# Design review: a minibinder for a Cryptosporidium CID domain-containing protein

Target sequence: MRDNKGREENYPVVPTDRILRNFKQLSHHNDSISQMASWLSFYRSSGEQLCSLFGEAFVDKSLREEERLAIFYVFHEMVTRAITNDDESRKFFLIGYEQFLLTAAPIISRLTFEQRSPYLQVVRLWQSHQRFPQNVCERLRLLFNSQSGKLI

Starting binder sequence: NYDDDFFSGSSSLELGKKYQPIIKAIFKFYFGEDIPDFSNLSESDMKRILKDTKKLLKNSEFVDSLEKELSDDDKKLLKEFKKILKSDDDDD

Folding the sequences together gives this model.
Amino acid sequence: MRDNKGREENYPVVPTDRILRNFKQLSHHNDSISQMASWLSFYRSSGEQLCSLFGEAFVDKSLREEERLAIFYVFHEMVTRAITNDDESRKFFLIGYEQFLLTAAPIISRLTFEQRSPYLQVVRLWQSHQRFPQNVCERLRLLFNSQSGKLI
Amino acid sequence: NYDDDFFSGSSSLELGKKYQPIIKAIFKFYFGEDIPDFSNLSESDMKRILKDTKKLLKNSEFVDSLEKELSDDDKKLLKEFKKILKSDDDDD
Repeated sequence: MRDNKGREENYPVVPTDRILRNFKQLSHHNDSISQMASWLSFYRSSGEQLCSLFGEAFVDKSLREEERLAIFYVFHEMVTRAITNDDESRKFFLIGYEQFLLTAAPIISRLTFEQRSPYLQVVRLWQSHQRFPQNVCERLRLLFNSQSGKLI
Repeated sequence: NYDDDFFSGSSSLELGKKYQPIIKAIFKFYFGEDIPDFSNLSESDMKRILKDTKKLLKNSEFVDSLEKELSDDDKKLLKEFKKILKSDDDDD
């Protein structure tokens, strides 16, 4: 039986429109990335909704590439802050792969080699620090590069 | 025995909860939204928030702007918080 006091008031409401607006104002500056990741960490229990918002923000066609990279770096920062042996962190990684990284891959794959490089470097860091399984990191590299041989 | 574990990773959540009104004011200033309570944060999350807060509180223009939105009680909390964060800087 649910307590009326805790039913709706204890589950934080994700401020969807505010998060999307703040993603558009995000800068590459390291402090801006860190602060955004910290803010979103207050909503970590809503990881599925957060990862969906990462995907929604990243695919916005009005963004410049530097803005897209900043969104990716916020996700990367949240990955590096997560404790890999924790069940909630493992759920965030899985949901992030399915809802964000697979959504972002087609856009990343169509970038120039120079523009793709920062994304690929992040995947390399994830693999070396075992943030994602080796086969997931290998798949992400293939997906991010899937257009390079075919667009020539 | 919190004097020993203040910022080094064993009591970051407790320090953040003690100064929660200041942290909430900072995030409201930056992102325009009240944050929920800290029940969803790990020690690692709070450690990063405290690191970012220490850096922000060294900027006098930011501190002046933040104080305009604080109650008298919270201004006292900010003063205490700044002292604690500065004592952590001795080795930096």

All structures and effects on binding are computed rather than measured, with each outcome resting on how a predicted interface is rated.

## Step 1: Position 33

Aspartate in place of the binder's Glu33 is predicted to destabilize the complex severely. In the starting design, this loop glutamate lies against target Pro15 and forms a salt bridge with target Arg18. Aspartate keeps the charge but is one methylene shorter, so reach may matter, although the variant has no reliable bound model to confirm it. The starting sequence remains the working design.

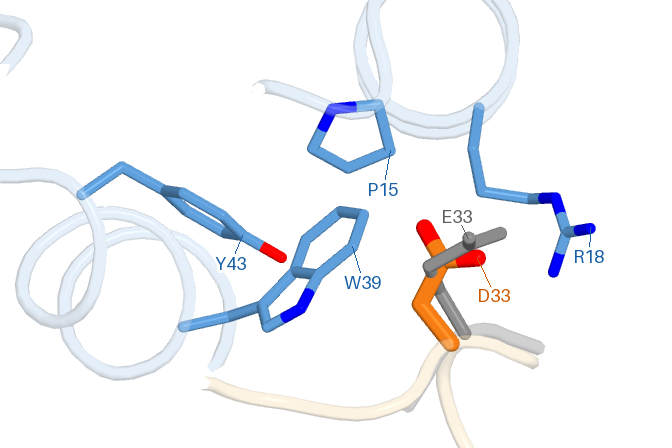
Aspartate (new side chain, orange) in place of Glu33 (old side chain, gray), with target Pro15, Arg18, Trp39 and Tyr43 in blue. Only one of the repeated predictions is pictured each time, with dashes for its possible hydrogen bonds; a bond that most other predictions lack is treated as absent in the text.

## Step 2: Positions 31 and 41

Aspartate in place of Phe31, with phenylalanine in place of Leu41, is predicted to be strongly deleterious. Phe31, in the binder's first helix, nestles against target Asn22, Gln35, Met36 and Trp39, while the loop's Leu41 touches target Phe42. The variant cannot be placed with confidence. A charge among largely nonpolar neighbors is a plausible cause, but the bulkier residue at 41 may contribute. Neither mutation is kept.

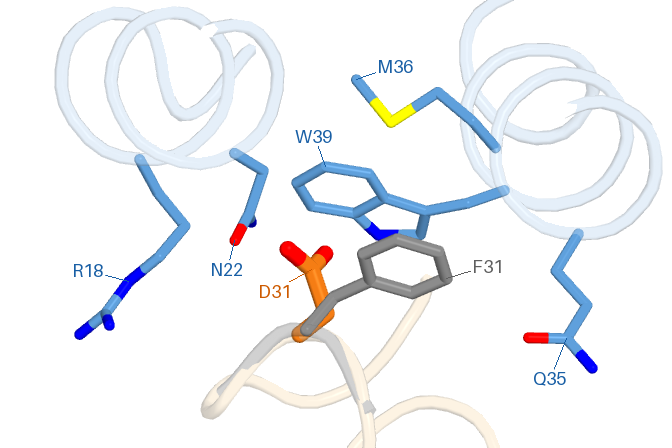
Aspartate in place of Phe31, overlaid on the earlier pose, with target Arg18, Asn22, Gln35, Met36 and Trp39.

## Step 3: Positions 35, 36 and 44

The binder takes leucine in place of Ile35, isoleucine in place of Pro36 and tryptophan in place of Ser44. The set is predicted to diminish binding sharply and is dropped. In the binder's loop, Ile35 meets target Phe42, and Pro36 fits against target Pro12, Phe42 and Tyr43. Ser44, in the second helix, only grazes target Arg81. Losing proline could loosen the loop, but the variant's placement is too uncertain to tell.

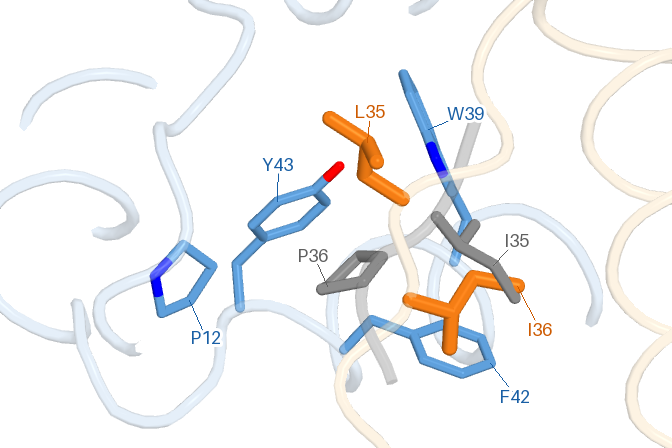
Isoleucine in place of Pro36 and leucine in place of Ile35, overlaid on the earlier pose, with target Pro12, Trp39, Phe42 and Tyr43.

## Step 4: Positions 30, 35 and 36

Isoleucine in place of Tyr30, leucine in place of Ile35 and tyrosine in place of Pro36 are together predicted to destabilize the complex greatly. No dependable bound arrangement emerges. Isoleucine's side chain cannot reproduce the hydrogen bond from binder Tyr30 to target Gln35, and the loop again loses its proline. Because leucine at 35 accompanies the proline's loss both here and in step 3, their effects cannot be separated. The working design stands.

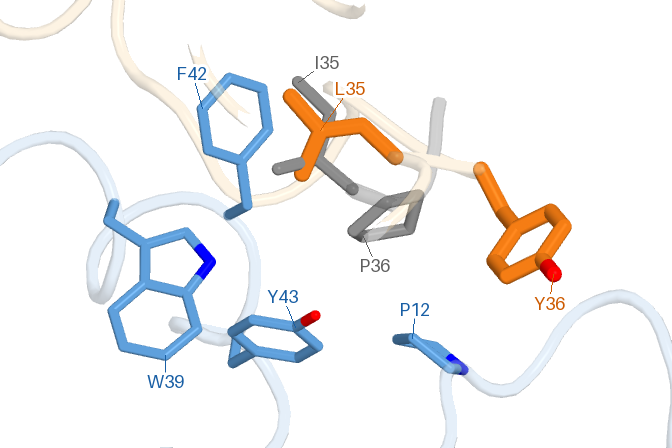
Tyrosine in place of Pro36 and leucine in place of Ile35, overlaid on the earlier pose, with target Pro12, Trp39, Phe42 and Tyr43.

## Step 5: Positions 30, 31 and 55

Combining asparagine in place of Tyr30, aspartate in place of Phe31 and threonine in place of Lys55 is predicted to be highly deleterious. The binder gives up two rings that rest on target Gln35, along with the lysine that pairs with target Asp31. Lost packing and lost charge pairing could both matter, though the new contacts cannot be modelled reliably. All three mutations are discarded.

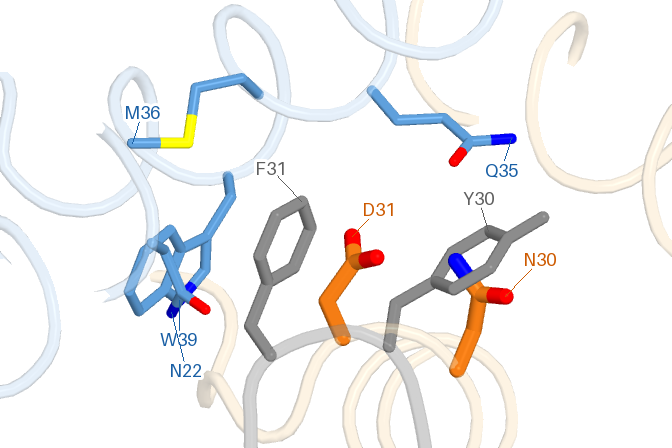
Aspartate in place of Phe31 and asparagine in place of Tyr30, overlaid on the earlier pose, with target Asn22, Gln35, Met36 and Trp39.

## Step 6: Position 31

On its own, asparagine in place of the binder's Phe31 is predicted to diminish binding. The residue's backbone still hydrogen-bonds to target Asn22, and contact with target Trp39 survives. Packing against target Asn22, Gln35 and Met36 disappears, as does the bond from binder Tyr30 to Gln35. A small polar amide apparently fills this site less well than the ring, so Phe31 stays.

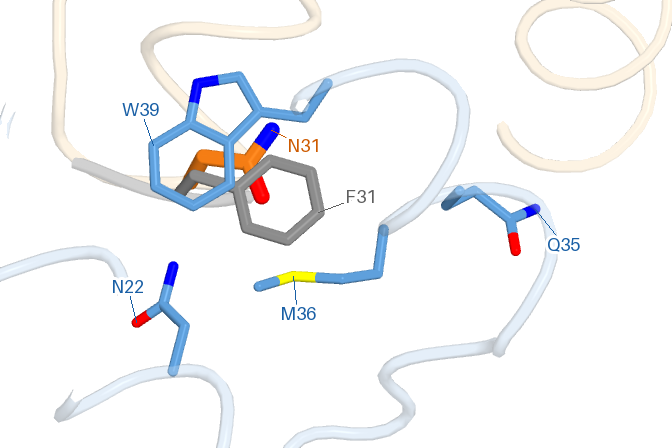
Asparagine in place of Phe31, with target Asn22, Gln35, Met36 and Trp39.

## Step 7: Positions 45 and 49

Tyrosine in place of Asp45 and asparagine in place of Ile49, both in the binder's second helix, are predicted to destabilize the complex severely. Asp45 forms a salt bridge with target Arg44, and Ile49 sits against target Ser38 and Phe42. The variant has no trustworthy placement, which could reflect the missing charge, the missing nonpolar contact or both. The pair is set aside.

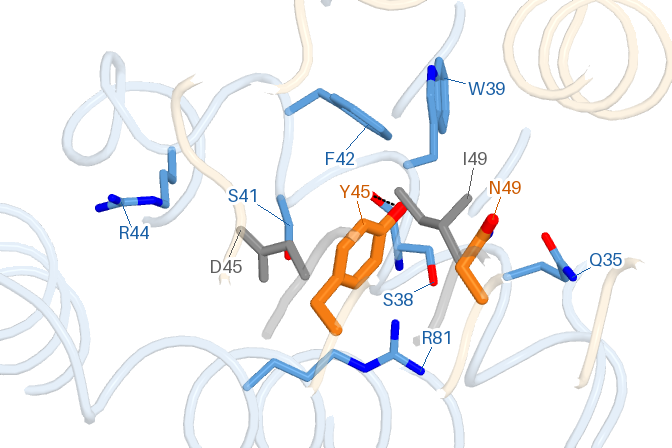
Tyrosine in place of Asp45 and asparagine in place of Ile49, with target residues including Ser38, Ser41, Phe42 and Arg44.

## Step 8: Positions 27, 35 and 56

Methionine in place of Phe27, valine in place of Ile35 and isoleucine in place of Leu56 are together predicted to stabilize the complex. In the binder's first helix, Phe27 contacts target Ser38, Trp39 and Phe42, whereas Met27 here contacts only Phe42. Binder positions 35 and 56 keep their respective target partners, Phe42 and Gln35.

These contacts do not explain the gain. A flexible methionine and a smaller valine may settle more easily around the target's rings, but no single mutation can be credited. All three enter the working design.

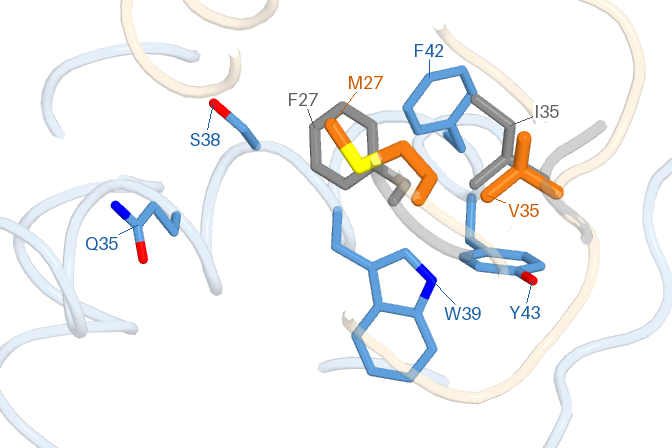
Methionine in place of Phe27 and valine in place of Ile35, with target Gln35, Ser38, Trp39, Phe42 and Tyr43.

## Step 9: Position 31

Leucine in place of the binder's Phe31 is predicted to be deleterious. Leucine touches target Gln35 and Trp39, but loses Met36 and the backbone hydrogen bond to Asn22. The binder shifts: its Glu33 leaves target Pro15 for Arg18, Asn22 and Trp39, its Tyr30 loses the bond to target Gln35, and its Ile49 parts from target Ser38. Hydrophobicity alone seems insufficient at 31, and phenylalanine is retained.

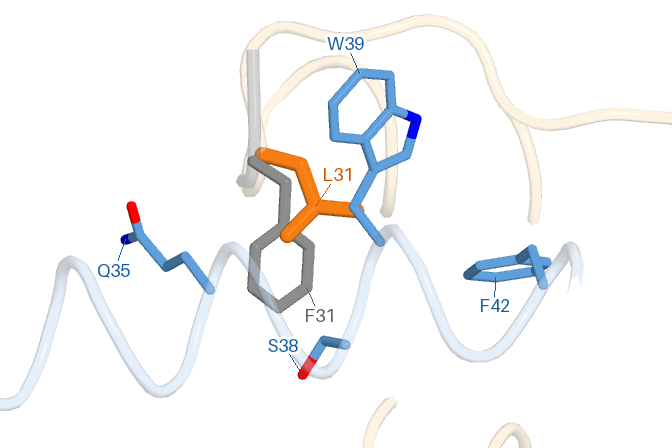
Leucine in place of Phe31, with the old binder overlaid on the new pose beside target Gln35, Ser38, Trp39 and Phe42.

## Step 10: Positions 33, 48 and 56

This step puts glutamine in place of Glu33, glutamate in place of Arg48 and valine in place of Ile56, and is predicted to diminish binding. Binder Gln33 keeps target Pro15 and adds Trp39. Reversing the charge at 48 removes a repulsion with target Arg81, but turns a salt bridge with target Glu77 into a like-charge encounter. The shorter Val56 scarcely reaches target Gln35, which also loses its bond to binder Tyr30. Such losses may outweigh the added contacts, and the set is not carried forward.

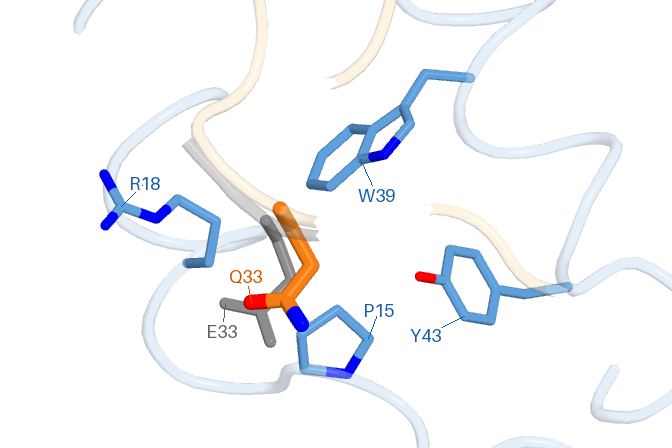
Glutamine in place of Glu33, with target Pro15, Arg18, Trp39 and Tyr43.

## Step 11: Position 30

Lysine in place of the binder's Tyr30 is predicted to boost binding. Both residues hydrogen-bond to target Gln35, suggesting that this first-helix position needs a long donor more than a ring. Elsewhere, binder Ser44 gains a hydrogen bond to the backbone of target Arg81, so part of the benefit may be indirect. Lys30 joins the working design.

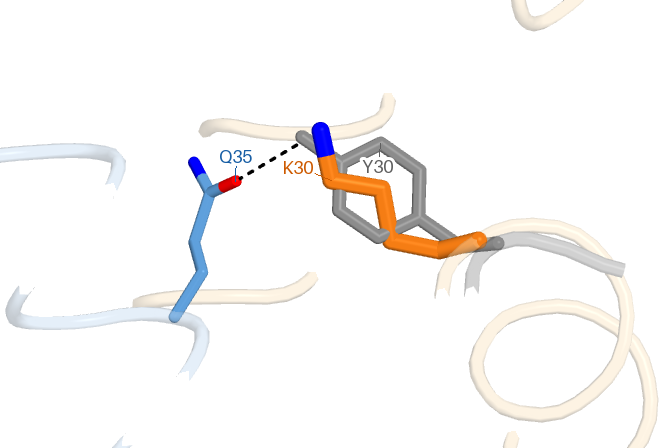
Lysine in place of Tyr30, with target Gln35.

## Step 12: Positions 44 and 48

Asparagine in place of both Ser44 and Arg48, in the binder's second helix, is predicted to be beneficial. Asn44 preserves the bond to the backbone of target Arg81. Asn48 still lies against that arginine, now without a competing positive charge, and its backbone gains a hydrogen bond to target Ser38. Unlike glutamate, a neutral amide should also avoid repelling target Glu77. That may explain the gain, although neither mutation is tested alone. Both are carried forward.

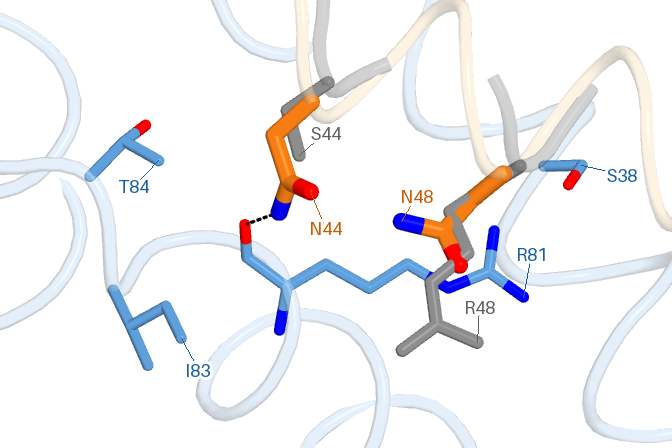
Asparagine in place of Arg48 and Ser44, with target Ser38, Arg81, Ile83 and Thr84.

## Step 13: Positions 31 and 55

Isoleucine in place of Phe31, with asparagine in place of Lys55, is predicted to destabilize the complex greatly. Binder Ile31 retains only target Trp39 as a partner, and binder Asn55 hardly meets target Asp31, ending that salt bridge. The binder's Asn48 bond and Asp52 packing at target Ser38 also go. As in step 9, binder Glu33 gains a salt bridge to target Arg18, apparently too little to compensate. The working design is unchanged.

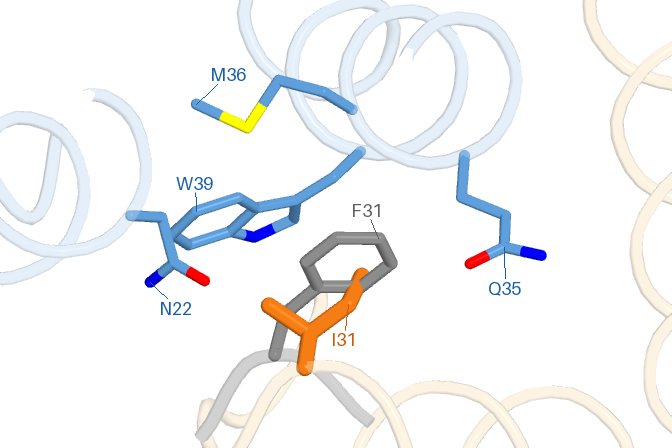
Isoleucine in place of Phe31, with target Asn22, Gln35, Met36 and Trp39.

## Step 14: Positions 34, 36 and 52

Asparagine in place of Asp34, isoleucine in place of Pro36 and asparagine in place of Asp52 are predicted to be strongly deleterious as a set. The binder's Asp34 only brushes target Tyr43, but its Asp52 hydrogen-bonds to target Ser34 and Ser38 and forms a salt bridge with target Arg81. Neutralizing Asp52 and removing the loop proline are the likelier causes, though no reliable bound model is available to check. None is adopted.

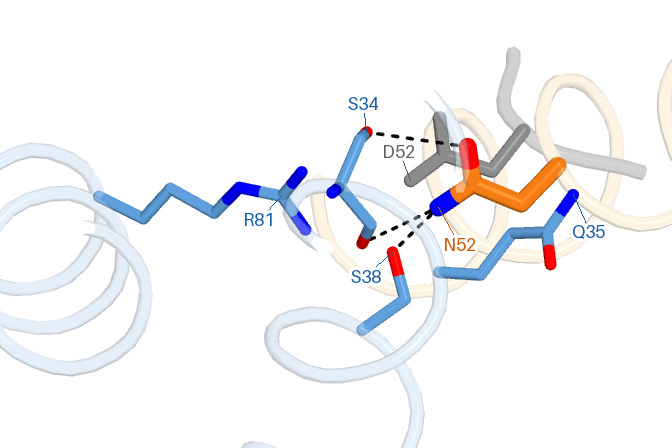
Asparagine in place of Asp52, with target Ser34, Gln35, Ser38 and Arg81.

## Step 15: Positions 35 and 38

In the binder's loop, phenylalanine in place of Val35 and methionine in place of Phe38 are predicted to diminish binding sharply. Both positions still touch target Phe42, and the new ring also reaches target Trp39, so the contacts leave the loss unexplained. Extra bulk at 35 or the missing ring at 38 might strain the loop. Both mutations are dropped.

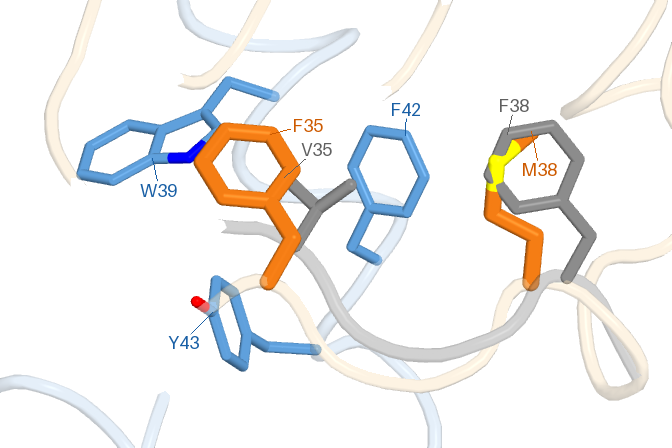
Phenylalanine in place of Val35 and methionine in place of Phe38, with target Trp39, Phe42 and Tyr43.

## The resulting design

The best design is the one from step 12, predicted to bind far better than the start. It carries Met27, Lys30, Val35, Asn44, Asn48 and Ile56.

Final sequence: NYDDDFFSGSSSLELGKKYQPIIKAIMKFKFGEDVPDFSNLSENDMKNILKDTKKILKNSEFVDSLEKELSDDDKKLLKEFKKILKSDDDDD

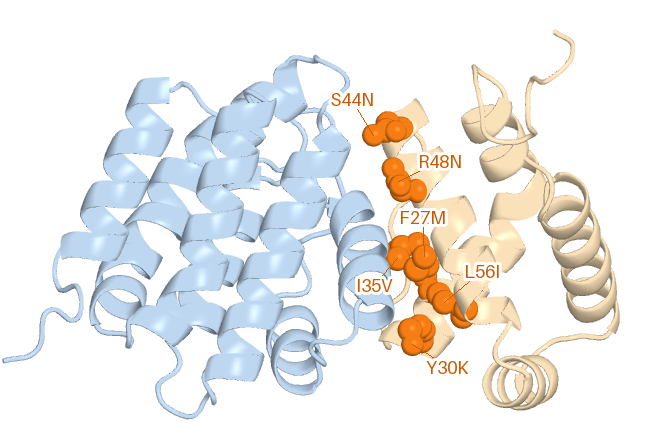
The final complex, with the target in pale blue, the binder in pale orange and side chains that differ from the start as orange spheres.

## What this target wants from a binder

The predictions favor nonpolar cover for target Trp39 and Phe42. The clearest preference is phenylalanine at binder position 31, against target Gln35, Met36 and Trp39: asparagine and leucine each fare worse alone, as does every combination that replaces it. The binder's Met27, Val35, Pro36, Phe38, Leu41 and Ile49 surround target Phe42, though these positions are tested only in combinations.

Around that core, the predictions favor a long hydrogen-bond donor at 30, glutamate over aspartate at 33, and neutral amides at 44 and 48 beside target Arg81. Binder Asp45, Asp52 and Lys55 supply opposite charges for target Arg44, Arg81 and Asp31, respectively.

The predictions argue against combinations that remove those charges, replace Pro36, or enlarge position 35 while taking the ring from 38. Added contacts alone are a poor guide, since several variants gain them and are still predicted to bind less well.